User: The target is the proteic killer suppression protein from Rhodospirillales: MRDIKHRGLRELFENGQSRYVDKRFQKNALLILDHLDGIADLADCMGVRKFHPLIGNRAGQYAMSVSGNWRITFTWDGKDIVILDLEDYH

The starting design is a 70-residue minibinder: QEEEEEEEEEKEELIEENEKLTMRMQKVFFKILKKLRKQGIISKKEMNKLFEEINKIIVEVMNELLKKAQ

Folding the sequences together gives this model.
């Protein structure tokens, strides 16, 4: 994992908590971030938290489910992960 | 207002169906890759690279389906 573009997710990953991430999402979001930090290949995401590619105008991005309709979006450049956002996709 | 709620519900159902279809395609293709890897036909490195390409193909197929639904 090369970078985290979302401030709250970055703080959560670095410090274990952040006031910019709803408390109810912090445990699952941190589990996702820890997993993505430890992968060697994109295939290591398969079967984890509804991992899937995004389509349409979001093509080139991937998602994992945090809770309900909330997801973490990220990119894979063939070597590493960039975390983009924590978002409600419905 | 009732019509707007019905349209929003139908949109959410389409998004959910597209997500399900995408994940089903990933599962099918990944199962094939794992079988080829287990049979020694492809290496782990090849399987991982093919998985990256397969995700790009899935997105292309899904984008094509979105165009036809317009």
């Amino acid at each position: 994992m090369r970078d985290i573009k979302h401030r709250g997710l970055r703080e959560l990953f670095e410090n274990g908590q952040s006031r910019y991430v709803d408390k109810r999402f912090q445990k699952n979001a941190l589990l996702i971030l820890d997993h993505l930090d430890g992968i060697a290949d994109l295939a290591d995401c398969m079967g984890v938290r509804k991992f899937h590619p995004l389509i349409g105008n979001r093509a080139g991005q991937y998602a994992m489910s945090v809770s309900g309709n909330w997801r973490i979006t990220f990119t894979w450049d063939g070597k590493d992960i960039v975390i983009l956002d924590l978002e409600d996709y419905h | 207002q009732e019509e707007e709620e019905e349209e929003e519900e139908e949109k959410e159902e389409l998004i959910e169906e597209n997500e399900k279809l995408t994940m089903r395609m990933q599962k099918v293709f990944f199962k094939i890759l794992k079988k080829l890897r287990k049979q020694g036909i492809i290496s782990k490195k090849e399987m991982n690279k093919l998985f990256e390409e397969i995700n790009k193909i899935i997105v292309e197929v899904m984008n094509e389906l979105l165009k036809k639904a317009q």

How does it sit on the target?

Reply: Two helices make the contacts. The first runs along target Met46, Lys50, His52 and Pro53, while the second reaches from target Asp41, Leu42 and Trp76 to the loop around Ile55. All structures and effects here are computed by a prediction model, not measured.

User: Would Gln26 to Asn with Asn55 to Pro make a stronger or weaker candidate?

Reply: Far weaker, the prediction says. Binder Gln26 originally lies against target Met46, His52 and Pro53, and binder Asn55 against target Tyr62, but the variant cannot be placed reliably. Proline may disrupt the second helix, though the round doesn't separate the substitutions.

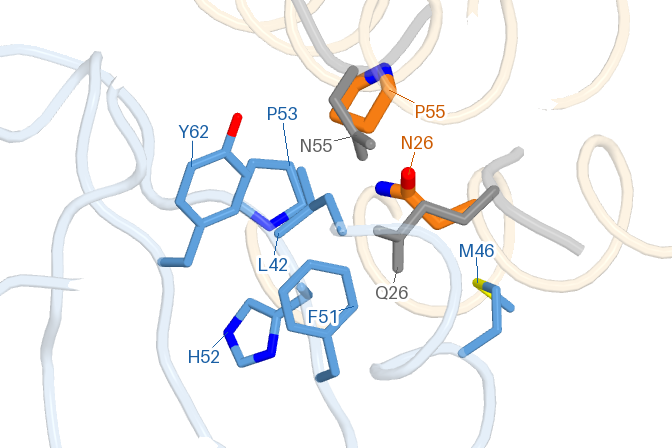
Gln26 to Asn and Asn55 to Pro, old side chains gray and new orange, with target Leu42, Met46, Phe51, His52, Pro53 and Tyr62 in blue. These views use one predicted model apiece and draw its polar contacts as dashes; only those that persist from model to model count as bonds in the text.

User: Is Thr22 to Ala with Gln26 to Ala a gain or a loss for binding?

Reply: A large predicted loss. Binder Thr22 rests on target Pro53, which alanine only grazes, and position 26 keeps only target His52. The short side chains probably leave this loop poorly covered.

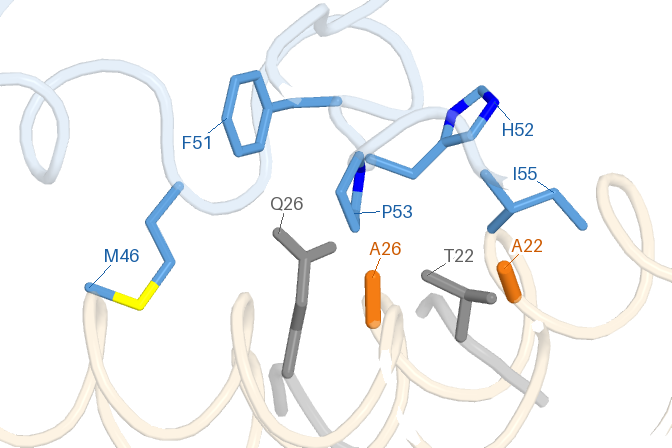
Thr22 to Ala and Gln26 to Ala, with target Met46, His52 and Pro53.

User: True or false: Asn18 to Tyr with Leu21 to Glu would cost some binding.

Reply: False; predicted binding improves, so this becomes the template, the design that further substitutions build on. Binder position 18 only brushes target Ile55 before and after, and 21 has no lasting contact. Binder Glu19 gains a salt bridge to target Arg71, but the substituted residues' own contacts don't explain the gain.

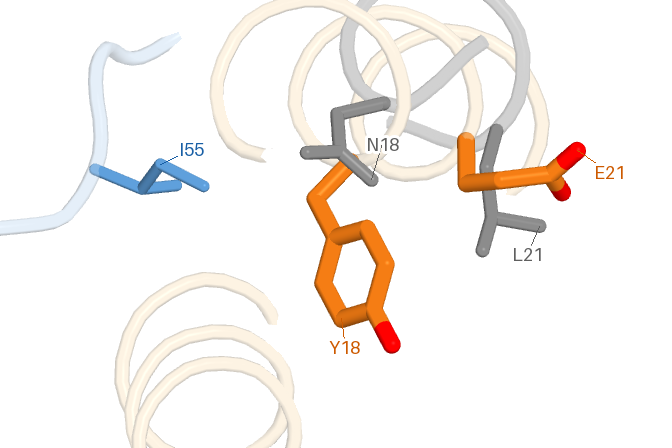
Asn18 to Tyr and Leu21 to Glu, with target Ile55.

User: Is Met62 to Phe with Asn63 to Leu likely to make the binder stickier?

Reply: No, it is predicted to be far less sticky than the template. Both new side chains lie against target Ile55, but binder Asn63's hydrogen bond to the backbone of target Gly56 disappears. Extra hydrophobic contact may not repay that loss.

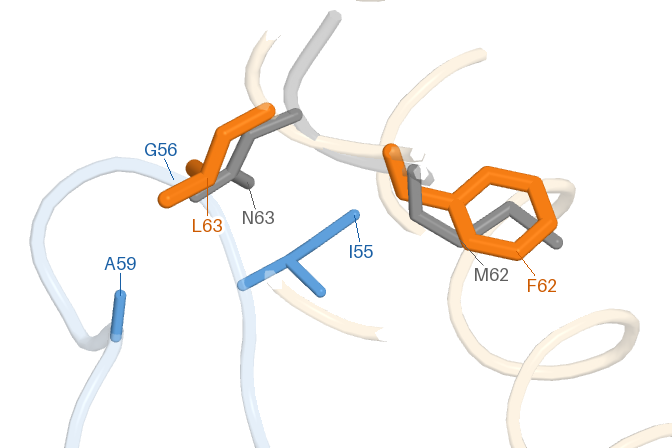
Met62 to Phe and Asn63 to Leu, with target Ile55, Gly56 and Ala59.

User: Would Glu19 to Tyr with Glu52 to Ile be stronger or weaker?

Reply: Much weaker, as modelled. Tyrosine spreads over target His52, Leu54, Ile55 and Tyr89 but gives up the salt bridge to target Arg71. Isoleucine loses the glutamate's hydrogen bond to target Trp76 and hardly reaches target Leu42. Either lost polar pairing could matter.

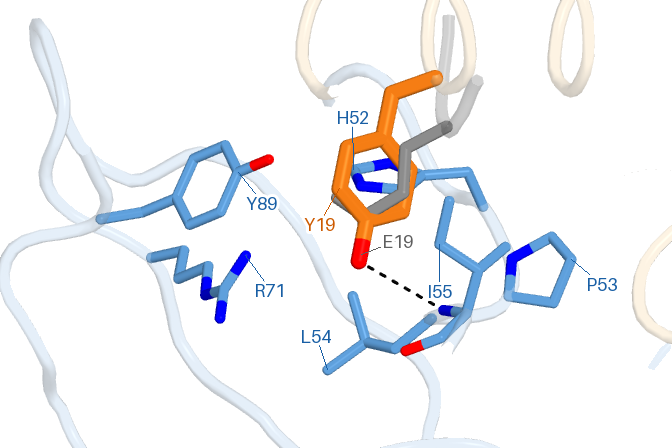
Glu19 to Tyr, with target His52, Leu54, Ile55, Arg71 and Tyr89.

User: Is Glu19 to Ala with Lys27 to His a gain or a loss?

Reply: A large computed loss. Histidine settles on target Met46, which lysine only skims, but alanine cannot pair with target Arg71 and nearly loses target Ile55. The missing acid is a plausible cause, though it isn't tested alone.

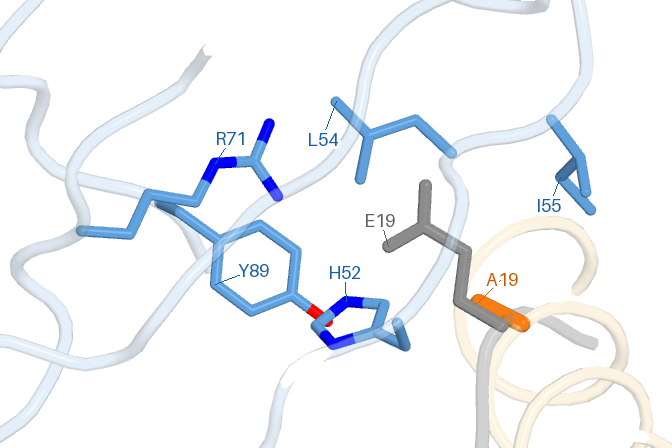
Glu19 to Ala, with target Ile55, Arg71 and Tyr89.

User: True or false: Gln26 to Gly with Phe30 to Tyr would cost binding.

Reply: True, predicted binding falls. The template's Gln26 meets target Met46 and Phe51, whereas glycine offers almost no contact and may loosen the helix. At binder position 30, tyrosine keeps target Met46 but loses target Ala43.

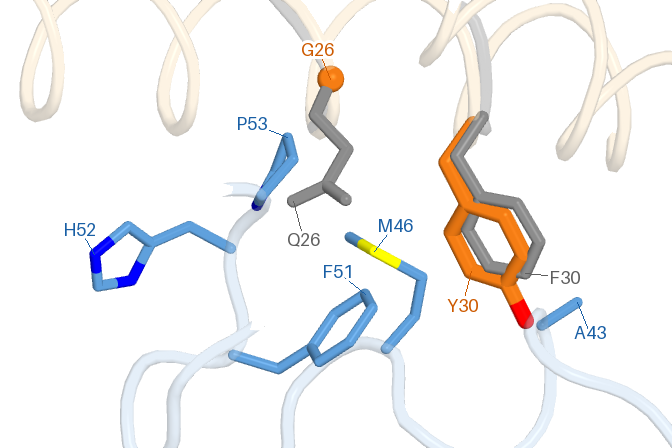
Gln26 to Gly and Phe30 to Tyr, with target Ala43, Met46 and Phe51.

User: Is Gln26 to Ala alone likely to make it stickier?

Reply: No, less sticky in the prediction. Alanine touches target His52 in place of Met46 and Phe51. Since alanine suits helices, the loss suggests that glutamine's reach or polarity matters here.

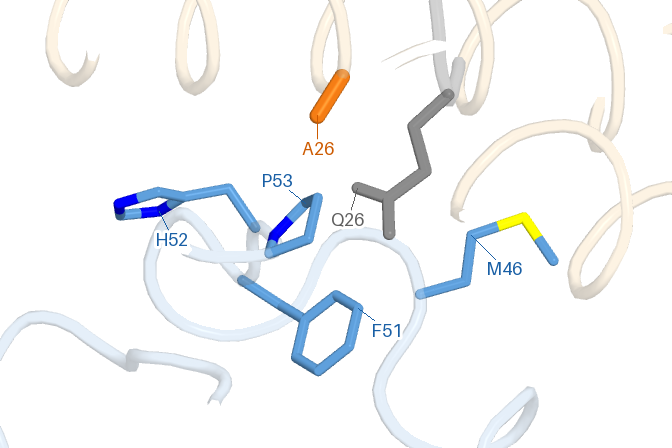
Gln26 to Ala, with target Met46, Phe51, His52 and Pro53.

User: Would Met23 to Arg make a stronger or weaker candidate?

Reply: Weaker, by prediction. Both side chains lie against target Lys50 and His52, so the contacts alone don't explain it. A positive charge beside that lysine may be unfavorable.

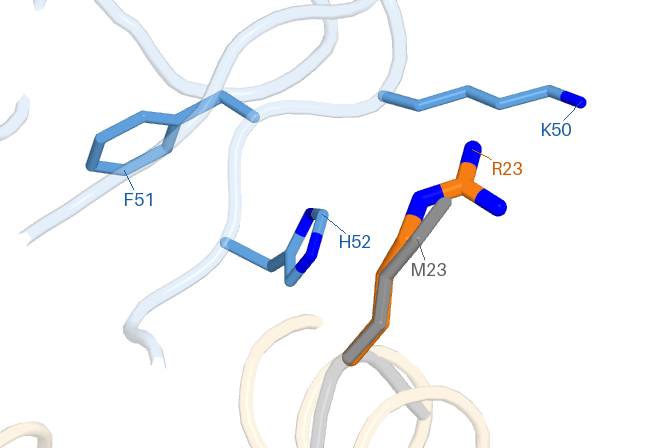
Met23 to Arg, with target Lys50, Phe51 and His52.

User: Is Glu19 to Thr with binder Phe51 to Tyr a gain or a loss?

Reply: A large loss is expected. Threonine drops the salt bridge to target Arg71. Tyrosine keeps the ring's contacts with target Leu42, Ala43, Met46 and Phe51, but brings a hydroxyl to a hydrophobic patch. Either could be responsible.

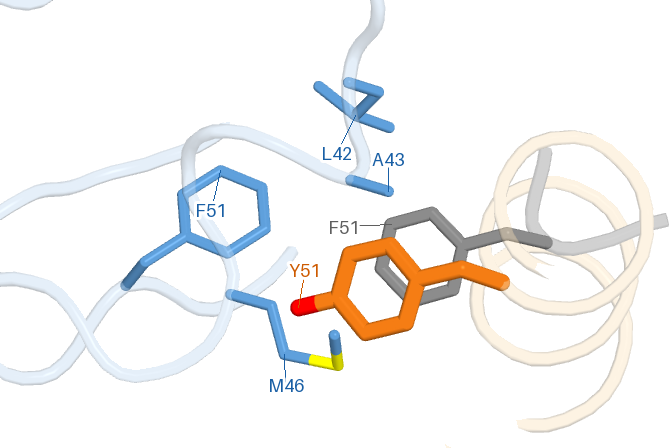
Binder Phe51 to Tyr, with target Leu42, Ala43, Met46 and Phe51.

User: True or false: binder Phe51 to Asn would cost binding.

Reply: True, and the predicted cost is large. Of the patch under the ring, asparagine retains only target Met46. This single substitution suggests that a small polar side chain cannot cover that greasy surface.

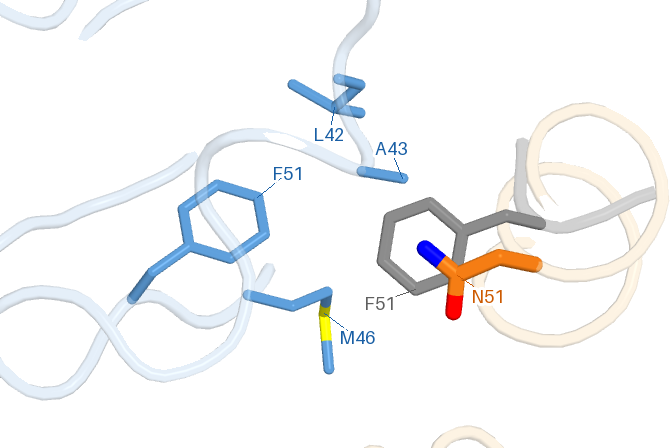
Binder Phe51 to Asn, with target Leu42, Ala43, Met46 and Phe51.

User: Is Asn55 to Leu likely to make the binder stickier?

Reply: Yes, it is predicted to be stickier, and Leu55 joins Tyr18 and Glu21 in the template. Asparagine leans on target Tyr62, while leucine nestles against target Phe51 and Pro53, probably a better match for those nonpolar rings. Binder Gln26 also gains a hydrogen bond to the backbone of target Phe51.

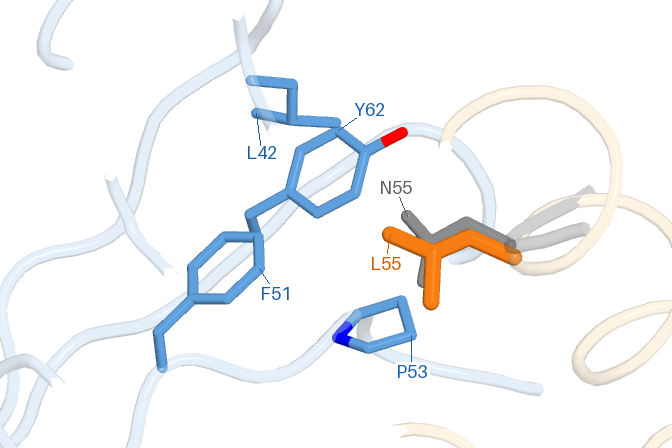
Asn55 to Leu, with target Leu42, Phe51, Pro53 and Tyr62.

User: Would Tyr18 to Trp with Val59 to Ser be stronger or weaker?

Reply: Far weaker than the new template, as computed. Either ring at binder position 18 merely grazes target Ile55. Serine trades valine's packing against target Pro53 and Ile55 for a hydrogen bond to the backbone of target Leu54, plausibly a poor exchange on this nonpolar loop.

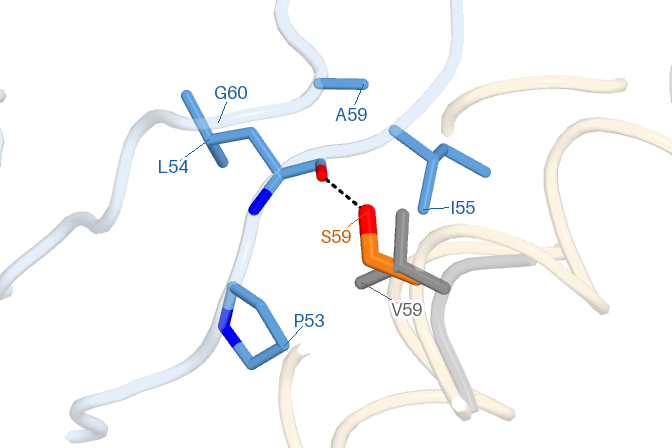
Val59 to Ser, with target Pro53, Leu54 and Ile55.

User: Is binder Phe51 to Tyr with Leu66 to Gly a gain or a loss?

Reply: A large modelled loss. Tyrosine again covers the same patch as phenylalanine, while glycine gives up leucine's contact with target Ile55 and may fray the helix. Both rounds with this tyrosine fare badly, but neither isolates it.

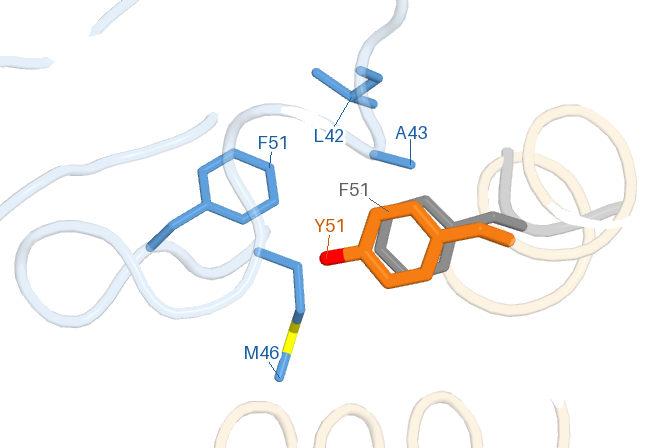
Binder Phe51 to Tyr, with target Leu42, Ala43, Met46 and Phe51.

User: True or false: Gln26 to Leu with binder Phe51 to Met would cost binding.

Reply: True, predicted binding drops sharply. Leucine cannot make glutamine's hydrogen bond to the target backbone, and methionine reaches target Leu42 and Ala43 but misses Met46 and Phe51. Hydrophobicity alone seems insufficient for this pair.

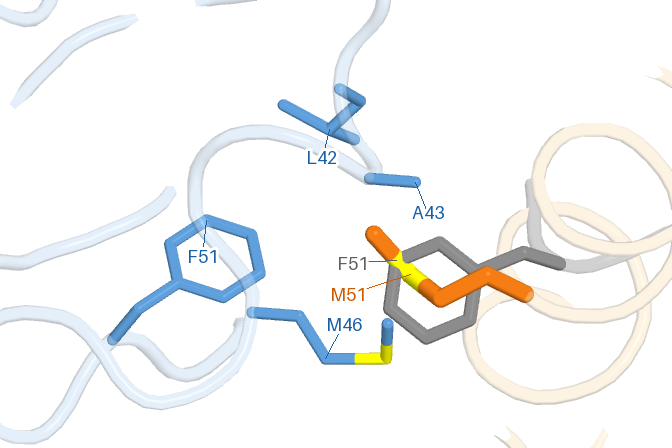
Binder Phe51 to Met, with target Leu42, Ala43, Met46 and Phe51.

User: Is Phe30 to Tyr with Val61 to Ile likely to make it stickier?

Reply: No, predicted binding is about unchanged, and the template stays. Either ring rests on target Met46, and binder position 61 makes no lasting contact before or after.

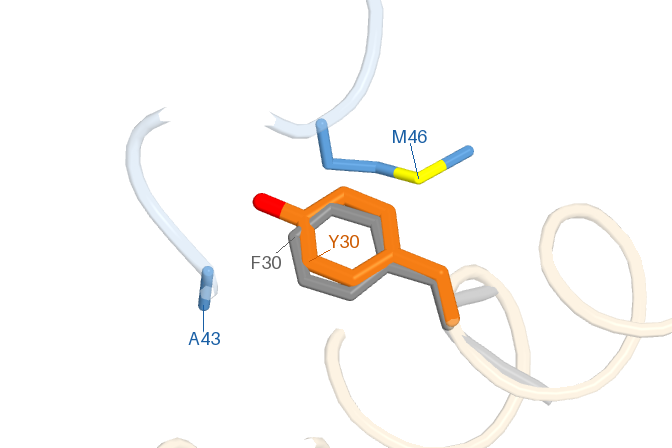
Phe30 to Tyr, with target Ala43 and Met46.

User: Would Glu10 to Arg with Phe30 to Tyr be stronger or weaker?

Reply: Neither; it is modelled as roughly equivalent and isn't kept. Binder position 10 stays off the interface, and tyrosine again preserves the contact with target Met46. This tolerance hints that glycine drives the loss when Gln26 to Gly accompanies this tyrosine, although that template differs.

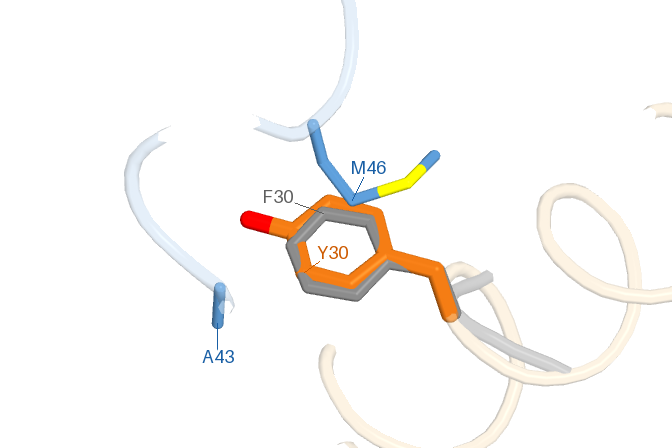
Phe30 to Tyr, with target Ala43 and Met46.

User: Is Phe30 to Val with Leu55 to Ala a gain or a loss?

Reply: A large predicted loss. Valine still meets target Met46, but alanine loses target Phe51 and scarcely reaches Pro53. That fits a need for nonpolar bulk at binder position 55, though valine may contribute.

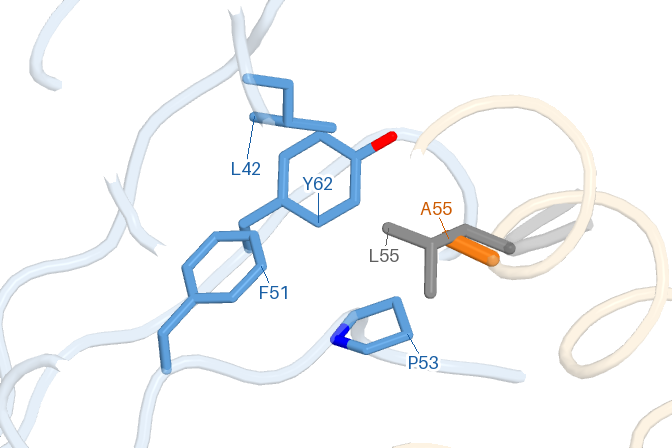
Leu55 to Ala, with target Leu42, Phe51, Pro53 and Tyr62.

User: Which design is best overall?

Reply: The one carrying Asn18 to Tyr, Leu21 to Glu and Asn55 to Leu, which is predicted to bind better than the start: QEEEEEEEEEKEELIEEYEKETMRMQKVFFKILKKLRKQGIISKKEMNKLFEEILKIIVEVMNELLKKAQ

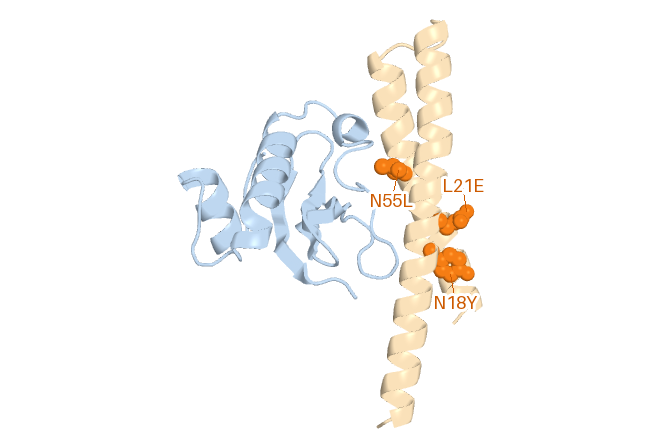
The final complex, target pale blue and binder pale orange, with side chains that differ from the start as orange spheres.

User: What does this target want from a binder?

Reply: The predictions favor a hydrophobic center, with binder Phe51 covering target Leu42, Ala43, Met46 and Phe51, and binder Leu55 against target Phe51 and Pro53. Beside it, they favor binder Gln26, which reaches the target backbone, and an uncharged Met23 near target Lys50. Single substitutions support all four choices.

Paired substitutions suggest, less certainly, keeping binder Glu19 for target Arg71, Glu52 for target Trp76, Asn63 for target Gly56, and Thr22, Val59 and Leu66 along the target's Pro53 to Ile55 loop. Binder Tyr18 and Glu21 are favored together for unclear reasons, and position 30 accepts phenylalanine or tyrosine.

The predictions argue against shrinking the central side chains, placing arginine at binder position 23, putting proline or glycine in the helices, and trading polar pairings at the rim for extra hydrophobic contact.